# Tuning a nanobody against an HMA domain, step by step

The target is an HMA domain-containing protein from Pseudomonadota.

Target sequence: MITFHVNDMTCGHCAGLINKALKAIDDESKVTVDLERRLVSVVSTQSTIEDIRDAIAEAGYTPTSVEL

Starting nanobody, numbered sequentially along the chain: QVQLVESGGGLVQAGGSLRLSCAASGRTEGLSTDGWFRQAPGKEREFVAVVLVKLGIIDYAHSVKGRFTISRDNAKNTVYLQMNSLKPEDTAVYYCAVKVRGEDGRQEEYWGQGTQVTVSS

Predicted complex (target, then binder):
């Protein structure tokens, strides 16, 4: 599971847009968006960390890594 | 630096159509999103439509779904908003906005000056 902090996802349509972007690069991924905590979590077997980061960035947001 | 030039606004009767254009110029490497927002008098600016430039993904506000269509000409760095079945409630200043991803990974946001759309009943 890969998790990013996305501080700038503060809008009502943000979660849907991020989900669409991540499904576009891997439609079998499991995507969870927590708008309250500003976290995006992805379970994927086919996408790299960089692919996921770039998809969130292409949706217009600023992902930063969260180490747990 | 990115400059945005909007055009296509005007006065139209309810049920009519308008097509807005927004041409982006300048340092457009890293352009991530291209979208439309609007602000009616006495209201806050609201989201209308967005296209993700590289992924081609499109989203709309519920109030315009089925009536408005966003499209993009990537060769010209130009985004369009086709507005059909216009209602008086669509009256607003329409703004083009883009996000550009910088080398540090931050999104920089640029706005046009706006174009007035007035829908008479």
């Amino acid at each position: 599971m890969i998790t990013f902090h996305v501080n700038d996802m503060t809008c009502g349509h943000c979660a849907g847009l991020i989900n669409k972007a991540l499904k576009a690069i891997d439609d079998e991924s499991k995507v969870t968006v927590d708008l309250e905590r500003r976290l995006v979590s992805v379970v994927s077997t086919q996408s790299t960390i960089e692919d996921i980061r770039d998809a969130i960035a292409e949706a217009g947001y600023t992902p930063t890594s969260v180490e747990l | 630096q990115v400059q945005l030039v909007e055009s296509g606004g005007g006065l139209v009767q309810a049920g009519g159509s308008l097509r807005l254009s927004c041409a982006a110029s300048g340092r457009t490497e890293g352009l991530s999103t291209d979208g439309w927002f609007r602000q009616a008098p006495g209201k806050e600016r609201e989201f209308v439509a967005v296209v993700l430039v590289k992924l081609g993904i499109i989203d709309y506000a519920h109030s315009v779904k089925g009536r408005f269509t966003i499209s993009r000409d990537n060769a010209k760095n130009t985004v369009y908003l086709q507005m059909n079945s216009l209602k008086p409630e669509d009256t607003a200043v329409y703004y083009c906005a883009v996000k550009v991803r910088g080398e540090d990974g931050r999104q920089e946001e640029y706005w046009g000056q706006g174009t007035q759309v007035t829908v008479s009943s």

Every structure and outcome here comes from computational prediction, and none from a binding measurement.

## Step 1

Q: What happens on mutating the binder's leucine 52 to aspartate, in CDR2?

A: The mutation is predicted to be strongly deleterious. Leu52 rests against the target's Leu17 and Ala59, and with aspartate the nanobody can no longer be placed reliably. Burying a charge against these nonpolar side chains is the likely cost. Leucine stays.

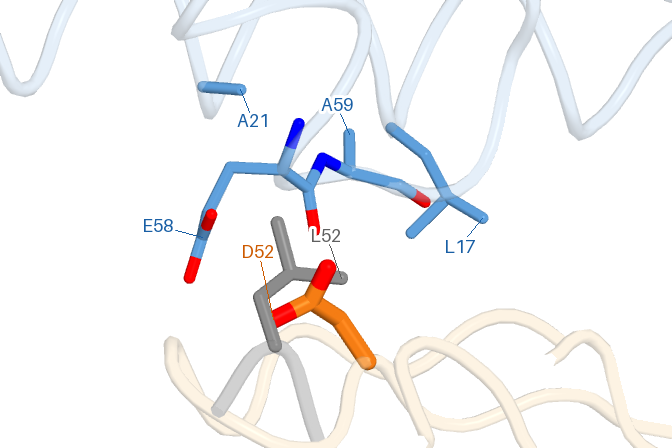
Leucine 52 to aspartate near target Leu17 and Ala59, with the old side chain gray, the new one orange and target residues blue. In every panel, a dashed line is a polar contact in that particular model; the text goes by what most predictions agree on, which may be fewer bonds.

## Step 2

Q: How does the design respond to glutamine 107 to tyrosine, in CDR3?

A: It scores far below the working design, so glutamine is retained. Gln107 hydrogen-bonds to the target backbone at Ala57 and Tyr61. Tyrosine adds packing against Ala57 but loses the bond to Tyr61, while binder Arg101 stops packing against Ala57. The long aromatic side chain may fit poorly here.

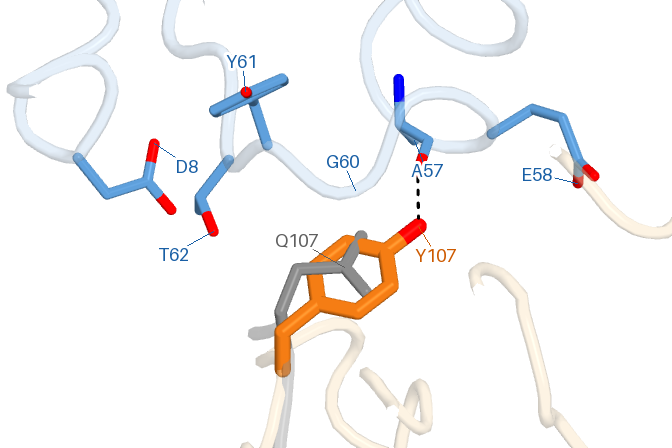
Glutamine 107 to tyrosine beside target Ala57, Gly60 and Tyr61.

## Step 3

Q: What about serine 32 to valine, in CDR1?

A: This is predicted to be neutral and is not adopted. Either side chain lies against target Glu58. Binder Arg101 gains a hydrogen bond to the backbone of target Ala57 while some packing nearby is lost, changes that may offset each other.

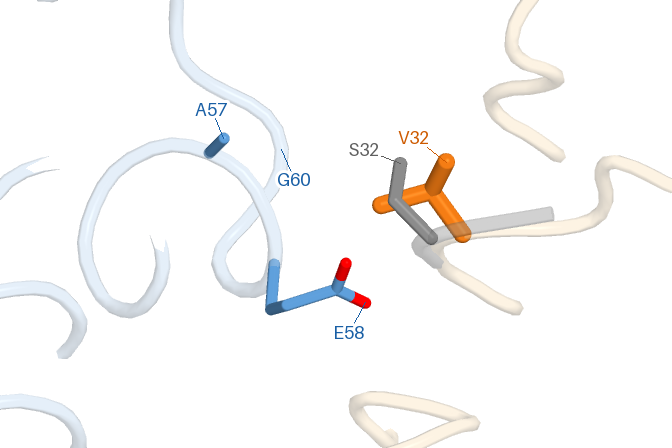
Serine 32 to valine with target Ala57, Glu58 and Gly60.

## Step 4

Q: In CDR2, what is the effect of isoleucine 57 to phenylalanine?

A: The variant scores far below the working design and is dropped. Both side chains touch Lys20, Ala21 and Ala24 on a target helix, so the contacts alone do not explain the fall. The rigid ring may simply be too bulky.

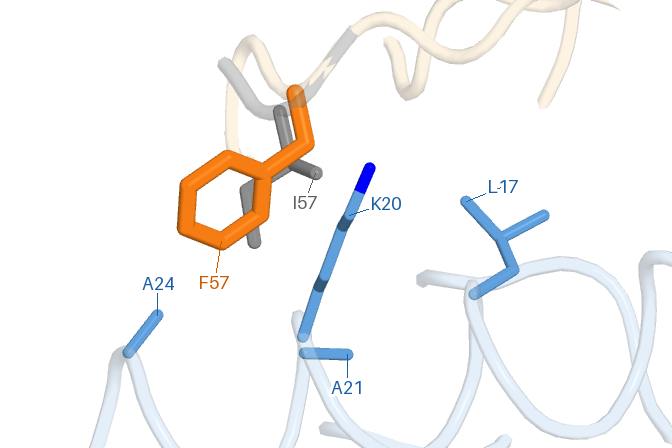
Isoleucine 57 to phenylalanine beside target Lys20, Ala21 and Ala24.

## Step 5

Q: How do threonine 33 to tyrosine, leucine 52 to valine, lysine 54 to serine and arginine 101 to valine fare together?

A: The set, which spans all three CDRs, is predicted to be deleterious and is discarded. Tyr33 contacts target Leu17 instead of Ala59, and Val52 keeps leucine's partners. The salt bridges from binder Lys54 to target Glu58 and from binder Arg101 to target Asp54 both disappear. Losing charge pairing with this acidic helix could matter, but no single mutation can be blamed.

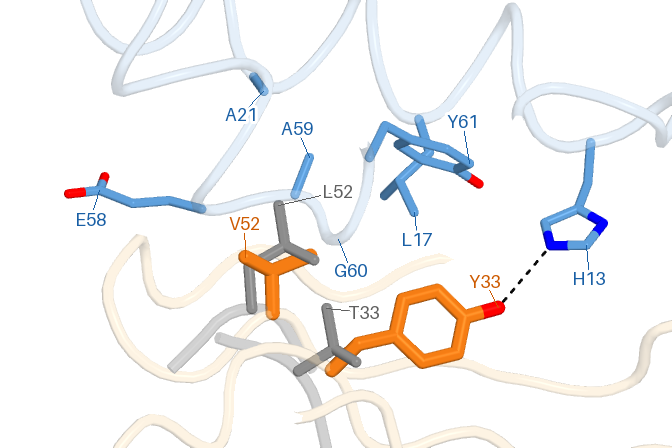
Leucine 52 to valine and threonine 33 to tyrosine near target Leu17 and Ala59.

## Step 6

Q: What does isoleucine 57 to valine do?

A: It is predicted to be beneficial, and the variant becomes the working design. One carbon smaller, Val57 keeps its contact with target Lys20 and gives up Ala21 and Ala24, while binder Leu55 now reaches target Ala55. Together with step 4, this suggests that less bulk here lets CDR2 settle more comfortably against the helices.

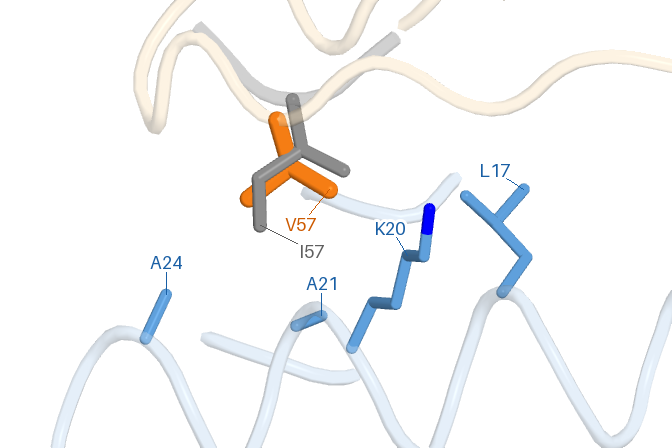
Isoleucine 57 to valine beside target Lys20, Ala21 and Ala24.

## Step 7

Q: Where does serine 32 to alanine leave the design?

A: It scores about level with the working design, which keeps serine. In this setting both residues only graze target Ala57 and Glu58, so the hydroxyl appears to contribute little.

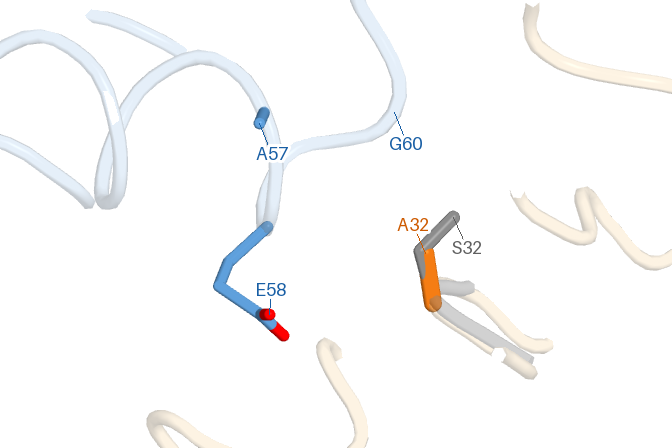
Serine 32 to alanine near target Ala57, Glu58 and Gly60.

## Step 8

Q: What comes of mutating leucine 52 to isoleucine?

A: The variant scores above the working design and replaces it. Ile52 retains the contacts with target Leu17 and Ala59 and adds Ala21 and Glu58. The two side chains are equal in size and both hydrophobic, so the gain probably comes from shape: branching nearer the backbone seems to suit the space between the target's helices.

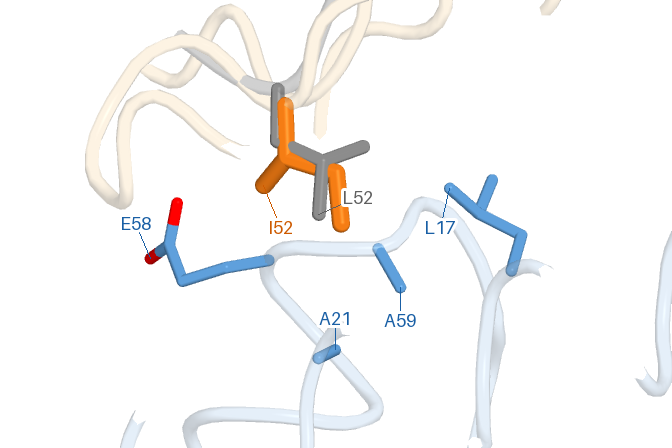
Leucine 52 to isoleucine among target Leu17, Ala21, Glu58 and Ala59.

## Step 9

Q: What is the joint effect of valine 50 to isoleucine, aspartate 59 to tryptophan, arginine 101 to methionine and glutamine 107 to isoleucine?

A: The combination is predicted to be strongly deleterious and is set aside. In CDR2, Ile50 adds contact with target His13, and Trp59 spreads over His13, Gly16, Leu17 and Lys20. However, target Lys20 loses its salt bridge to binder Asp59 and its hydrogen bond to the backbone of binder Ile58. In CDR3, Met101 only brushes target Ala57, and Ile107 cannot make glutamine's hydrogen bonds. Extra nonpolar contact apparently fails to replace these polar links, though the individual costs are unknown.

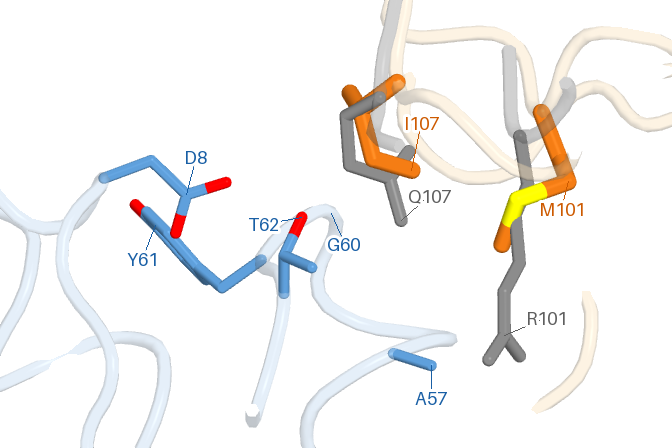
Glutamine 107 to isoleucine and arginine 101 to methionine near target Ala57, Gly60 and Tyr61.

## Step 10

Q: How does the design take valine 57 to leucine, lysine 99 to asparagine, arginine 106 to lysine and glutamine 107 to arginine?

A: It scores far below the working design, and none of the mutations is kept. Beforehand, Val57 touches target Lys20, Arg106 skims target Thr62, and Lys99 and Gln107 hydrogen-bond to the target backbone at and around Gly60. The mutant complex is too uncertain for its contacts to be read. Added bulk at position 57 and disrupted CDR3 hydrogen bonds are both plausible causes.

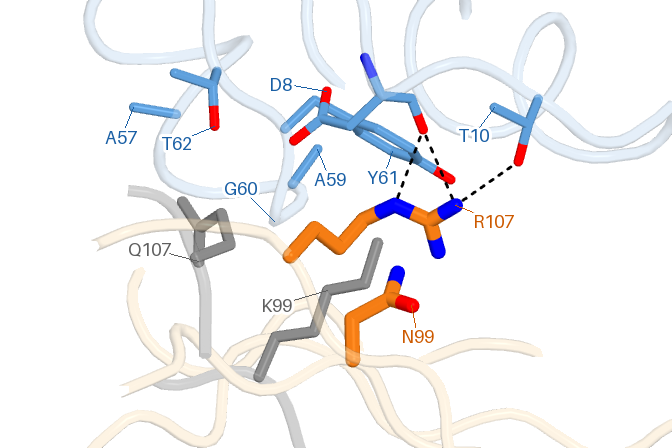
Glutamine 107 to arginine and lysine 99 to asparagine with target Ala57, Gly60 and Tyr61.

## Step 11

Q: What follows from lysine 54 to arginine, in CDR2?

A: The predicted effect is neutral, and lysine remains. Both residues lie against target Glu58, and arginine also forms a salt bridge with it. Charged groups give up interactions with water in order to pair, which may be why the bridge brings no clear gain.

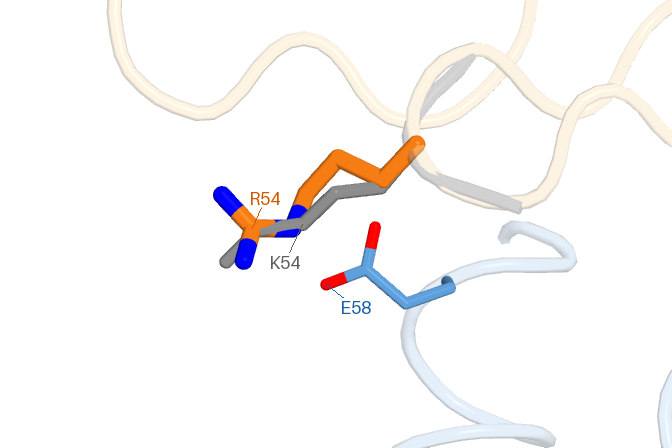
Lysine 54 to arginine next to target Glu58.

## Step 12

Q: What results from combining serine 32 to asparagine, leucine 55 to tyrosine, glycine 105 to asparagine and arginine 106 to lysine?

A: Together they are predicted to be neutral, leaving the working design unchanged. Asn32 adds a hydrogen bond to the backbone of target Ala57. In CDR2, Tyr55 trades target Ala21 for Ile25 and Ala55 while keeping Glu58. CDR3 positions 105 and 106 still make only glancing contact with target Thr62. The new arrangement seems about as good as the old, although opposing effects could be hidden within it.

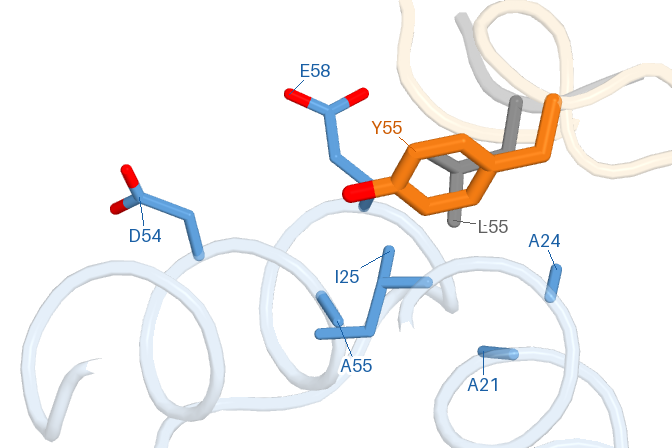
Leucine 55 to tyrosine among target Ala21, Ile25, Ala55 and Glu58.

## Step 13

Q: How do serine 32 to alanine, valine 53 to isoleucine, glycine 105 to serine and glutamine 107 to histidine perform as a group?

A: The group is predicted to be beneficial, and all four mutations enter the working design. Ala32 touches target Glu58 as serine does, and position 53 in CDR2 has no consistent target contact either way.

More changes in CDR3. Ser105 gains a backbone hydrogen bond with target Thr62. His107 gives up the bond to the target's Tyr61 backbone, but keeps the one to Ala57, packs against that residue and adds a bond to Thr62. Binder Arg101 also gains salt bridges with target Asp54 and Glu58. This polar network may explain the improvement, but no one mutation can take the credit.

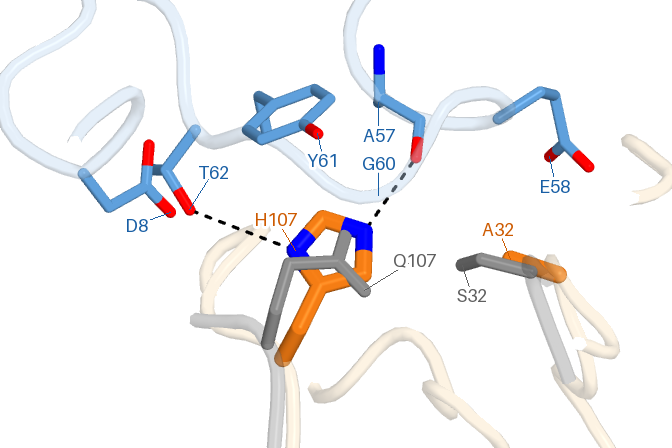
Glutamine 107 to histidine and serine 32 to alanine near target Ala57, Glu58, Tyr61 and Thr62.

## Step 14

Q: What happens with isoleucine 52 to asparagine?

A: The variant scores far below the working design, so isoleucine stays. Asn52 hydrogen-bonds to both the side chain and the backbone of target Glu58, but loses the packing against Leu17, Ala21 and Ala59. As with aspartate in step 1, a polar group seems a poor match for this nonpolar patch, even when it finds bonding partners.

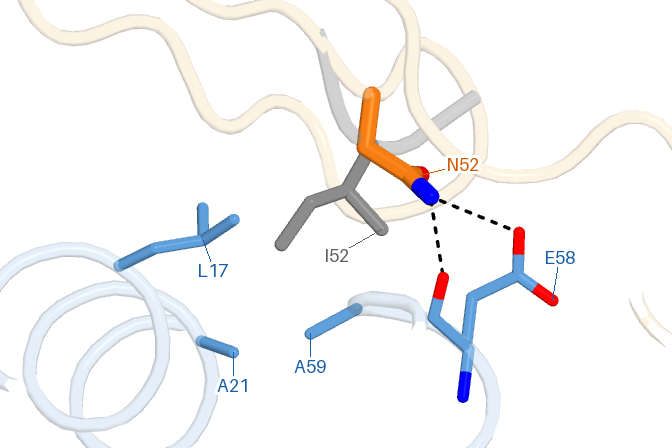
Isoleucine 52 to asparagine among target Leu17, Ala21, Glu58 and Ala59.

## Step 15

Q: On the current working design, how does lysine 54 to arginine fare?

A: The two versions score about the same, and lysine is kept. Arginine rests against target Glu58 just as lysine does, this time without a salt bridge. Either long, positive side chain appears acceptable.

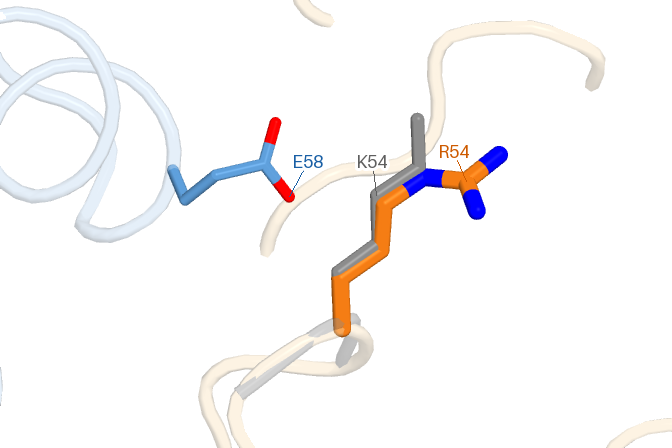
Lysine 54 to arginine alongside target Glu58.

## Step 16

Q: What do isoleucine 52 to methionine, isoleucine 58 to valine, aspartate 59 to threonine and arginine 101 to tyrosine do together?

A: They are predicted to be strongly deleterious and are not carried forward. Met52 keeps isoleucine's partners, but Val58 loses the backbone hydrogen bond to target Lys20, and Thr59 touches target Leu17 instead of pairing with that lysine. Tyr101 stays against target Ala57 without arginine's salt bridges to Asp54 and Glu58. CDR1 contacts also shift, and binder Phe37 leaves target His13. The lost charge pairs are a plausible cause, echoing steps 5 and 9, though they are not tested separately.

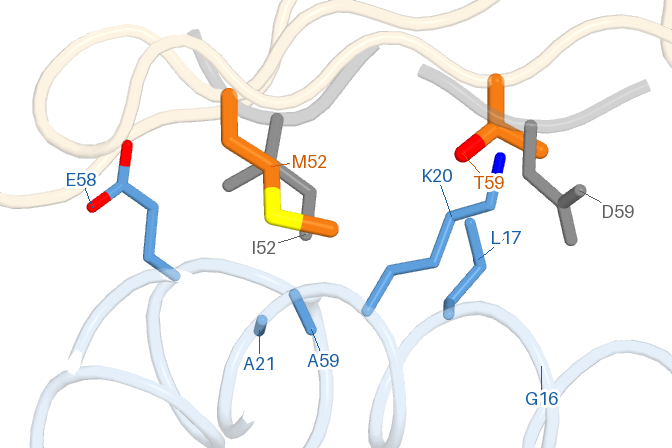
Isoleucine 52 to methionine and aspartate 59 to threonine near target Leu17, Lys20, Ala21 and Ala59.

## Step 17

Q: What is the effect of arginine 106 to glutamine?

A: It is predicted to be neutral, and arginine remains. Both side chains merely brush target Thr62, so the positive charge here probably matters little to the interface.

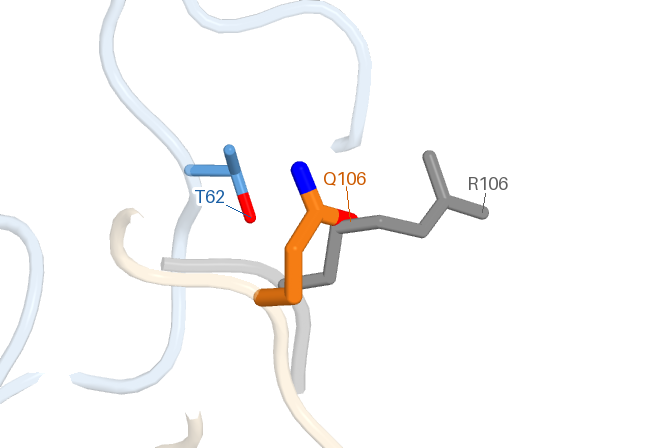
Arginine 106 to glutamine near target Thr62.

## Step 18

Q: How does leucine 31 to isoleucine, in CDR1, affect the design?

A: The variant scores on a par with the working design and is not adopted. Neither residue makes lasting contact with the target. Binder His107 loses its hydrogen bond to target Thr62, which suggests that this bond alone is not decisive.

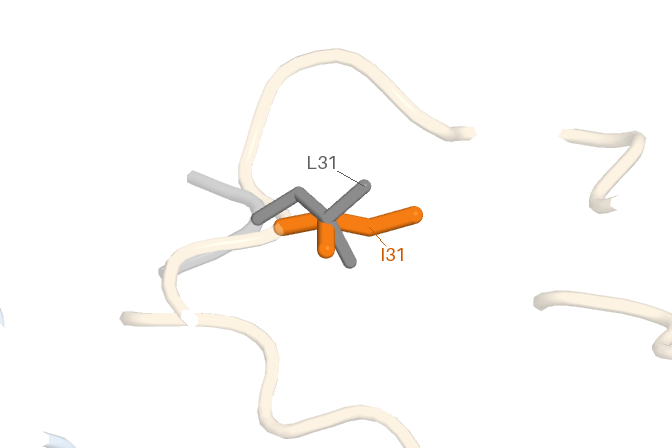
Leucine 31 to isoleucine, with no target residue near enough to be drawn.

## The resulting design and what the target favors

The best design is the one from step 13, which scores far above the start and has a confidently predicted interface. It carries serine 32 to alanine, leucine 52 to isoleucine, valine 53 to isoleucine, isoleucine 57 to valine, glycine 105 to serine and glutamine 107 to histidine.

Final sequence: QVQLVESGGGLVQAGGSLRLSCAASGRTEGLATDGWFRQAPGKEREFVAVVIIKLGVIDYAHSVKGRFTISRDNAKNTVYLQMNSLKPEDTAVYYCAVKVRGEDSRHEEYWGQGTQVTVSS

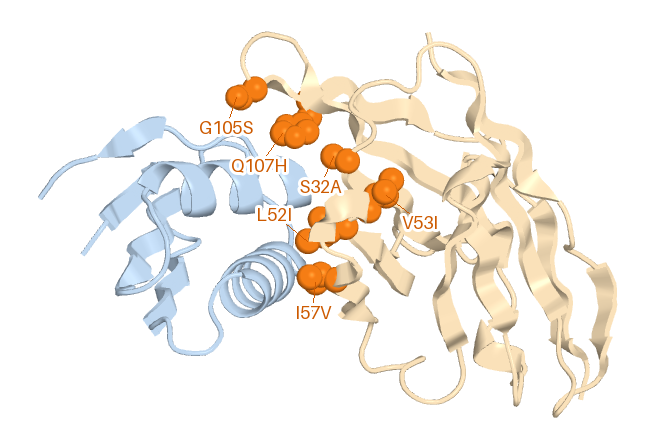
The whole final complex, with the target pale blue, the binder pale orange and side chains that differ from the start as orange spheres.

The predictions favor a closely fitted hydrophobic center over the target's Leu17, Ala21 and Ala59. Isoleucine is the best residue tried at binder position 52, with Val50 and Leu55 packing nearby and the framework's Phe37 and Phe47 meeting target His13. At binder position 57, beside target Lys20, the smaller valine is preferred. Positions 52 and 57 give the clearest lessons, because single mutations isolate them.

Around that center, the favored designs match the target's charges. Binder Asp59 and the Ile58 backbone hold target Lys20, while binder Arg101 pairs with target Asp54 and Glu58. The binder's Lys99, Ser105 and His107 hydrogen-bond to the target stretch from Ala57 to Thr62. Support for these roles comes mostly from grouped mutations and is less certain. Binder positions 31, 32, 54 and 106 tolerate the single substitutions tried.

The predictions argue against polar or charged residues at binder position 52, a bulky ring at 57, tyrosine at 107, and combinations that trade the surrounding salt bridges and hydrogen bonds for more nonpolar contact.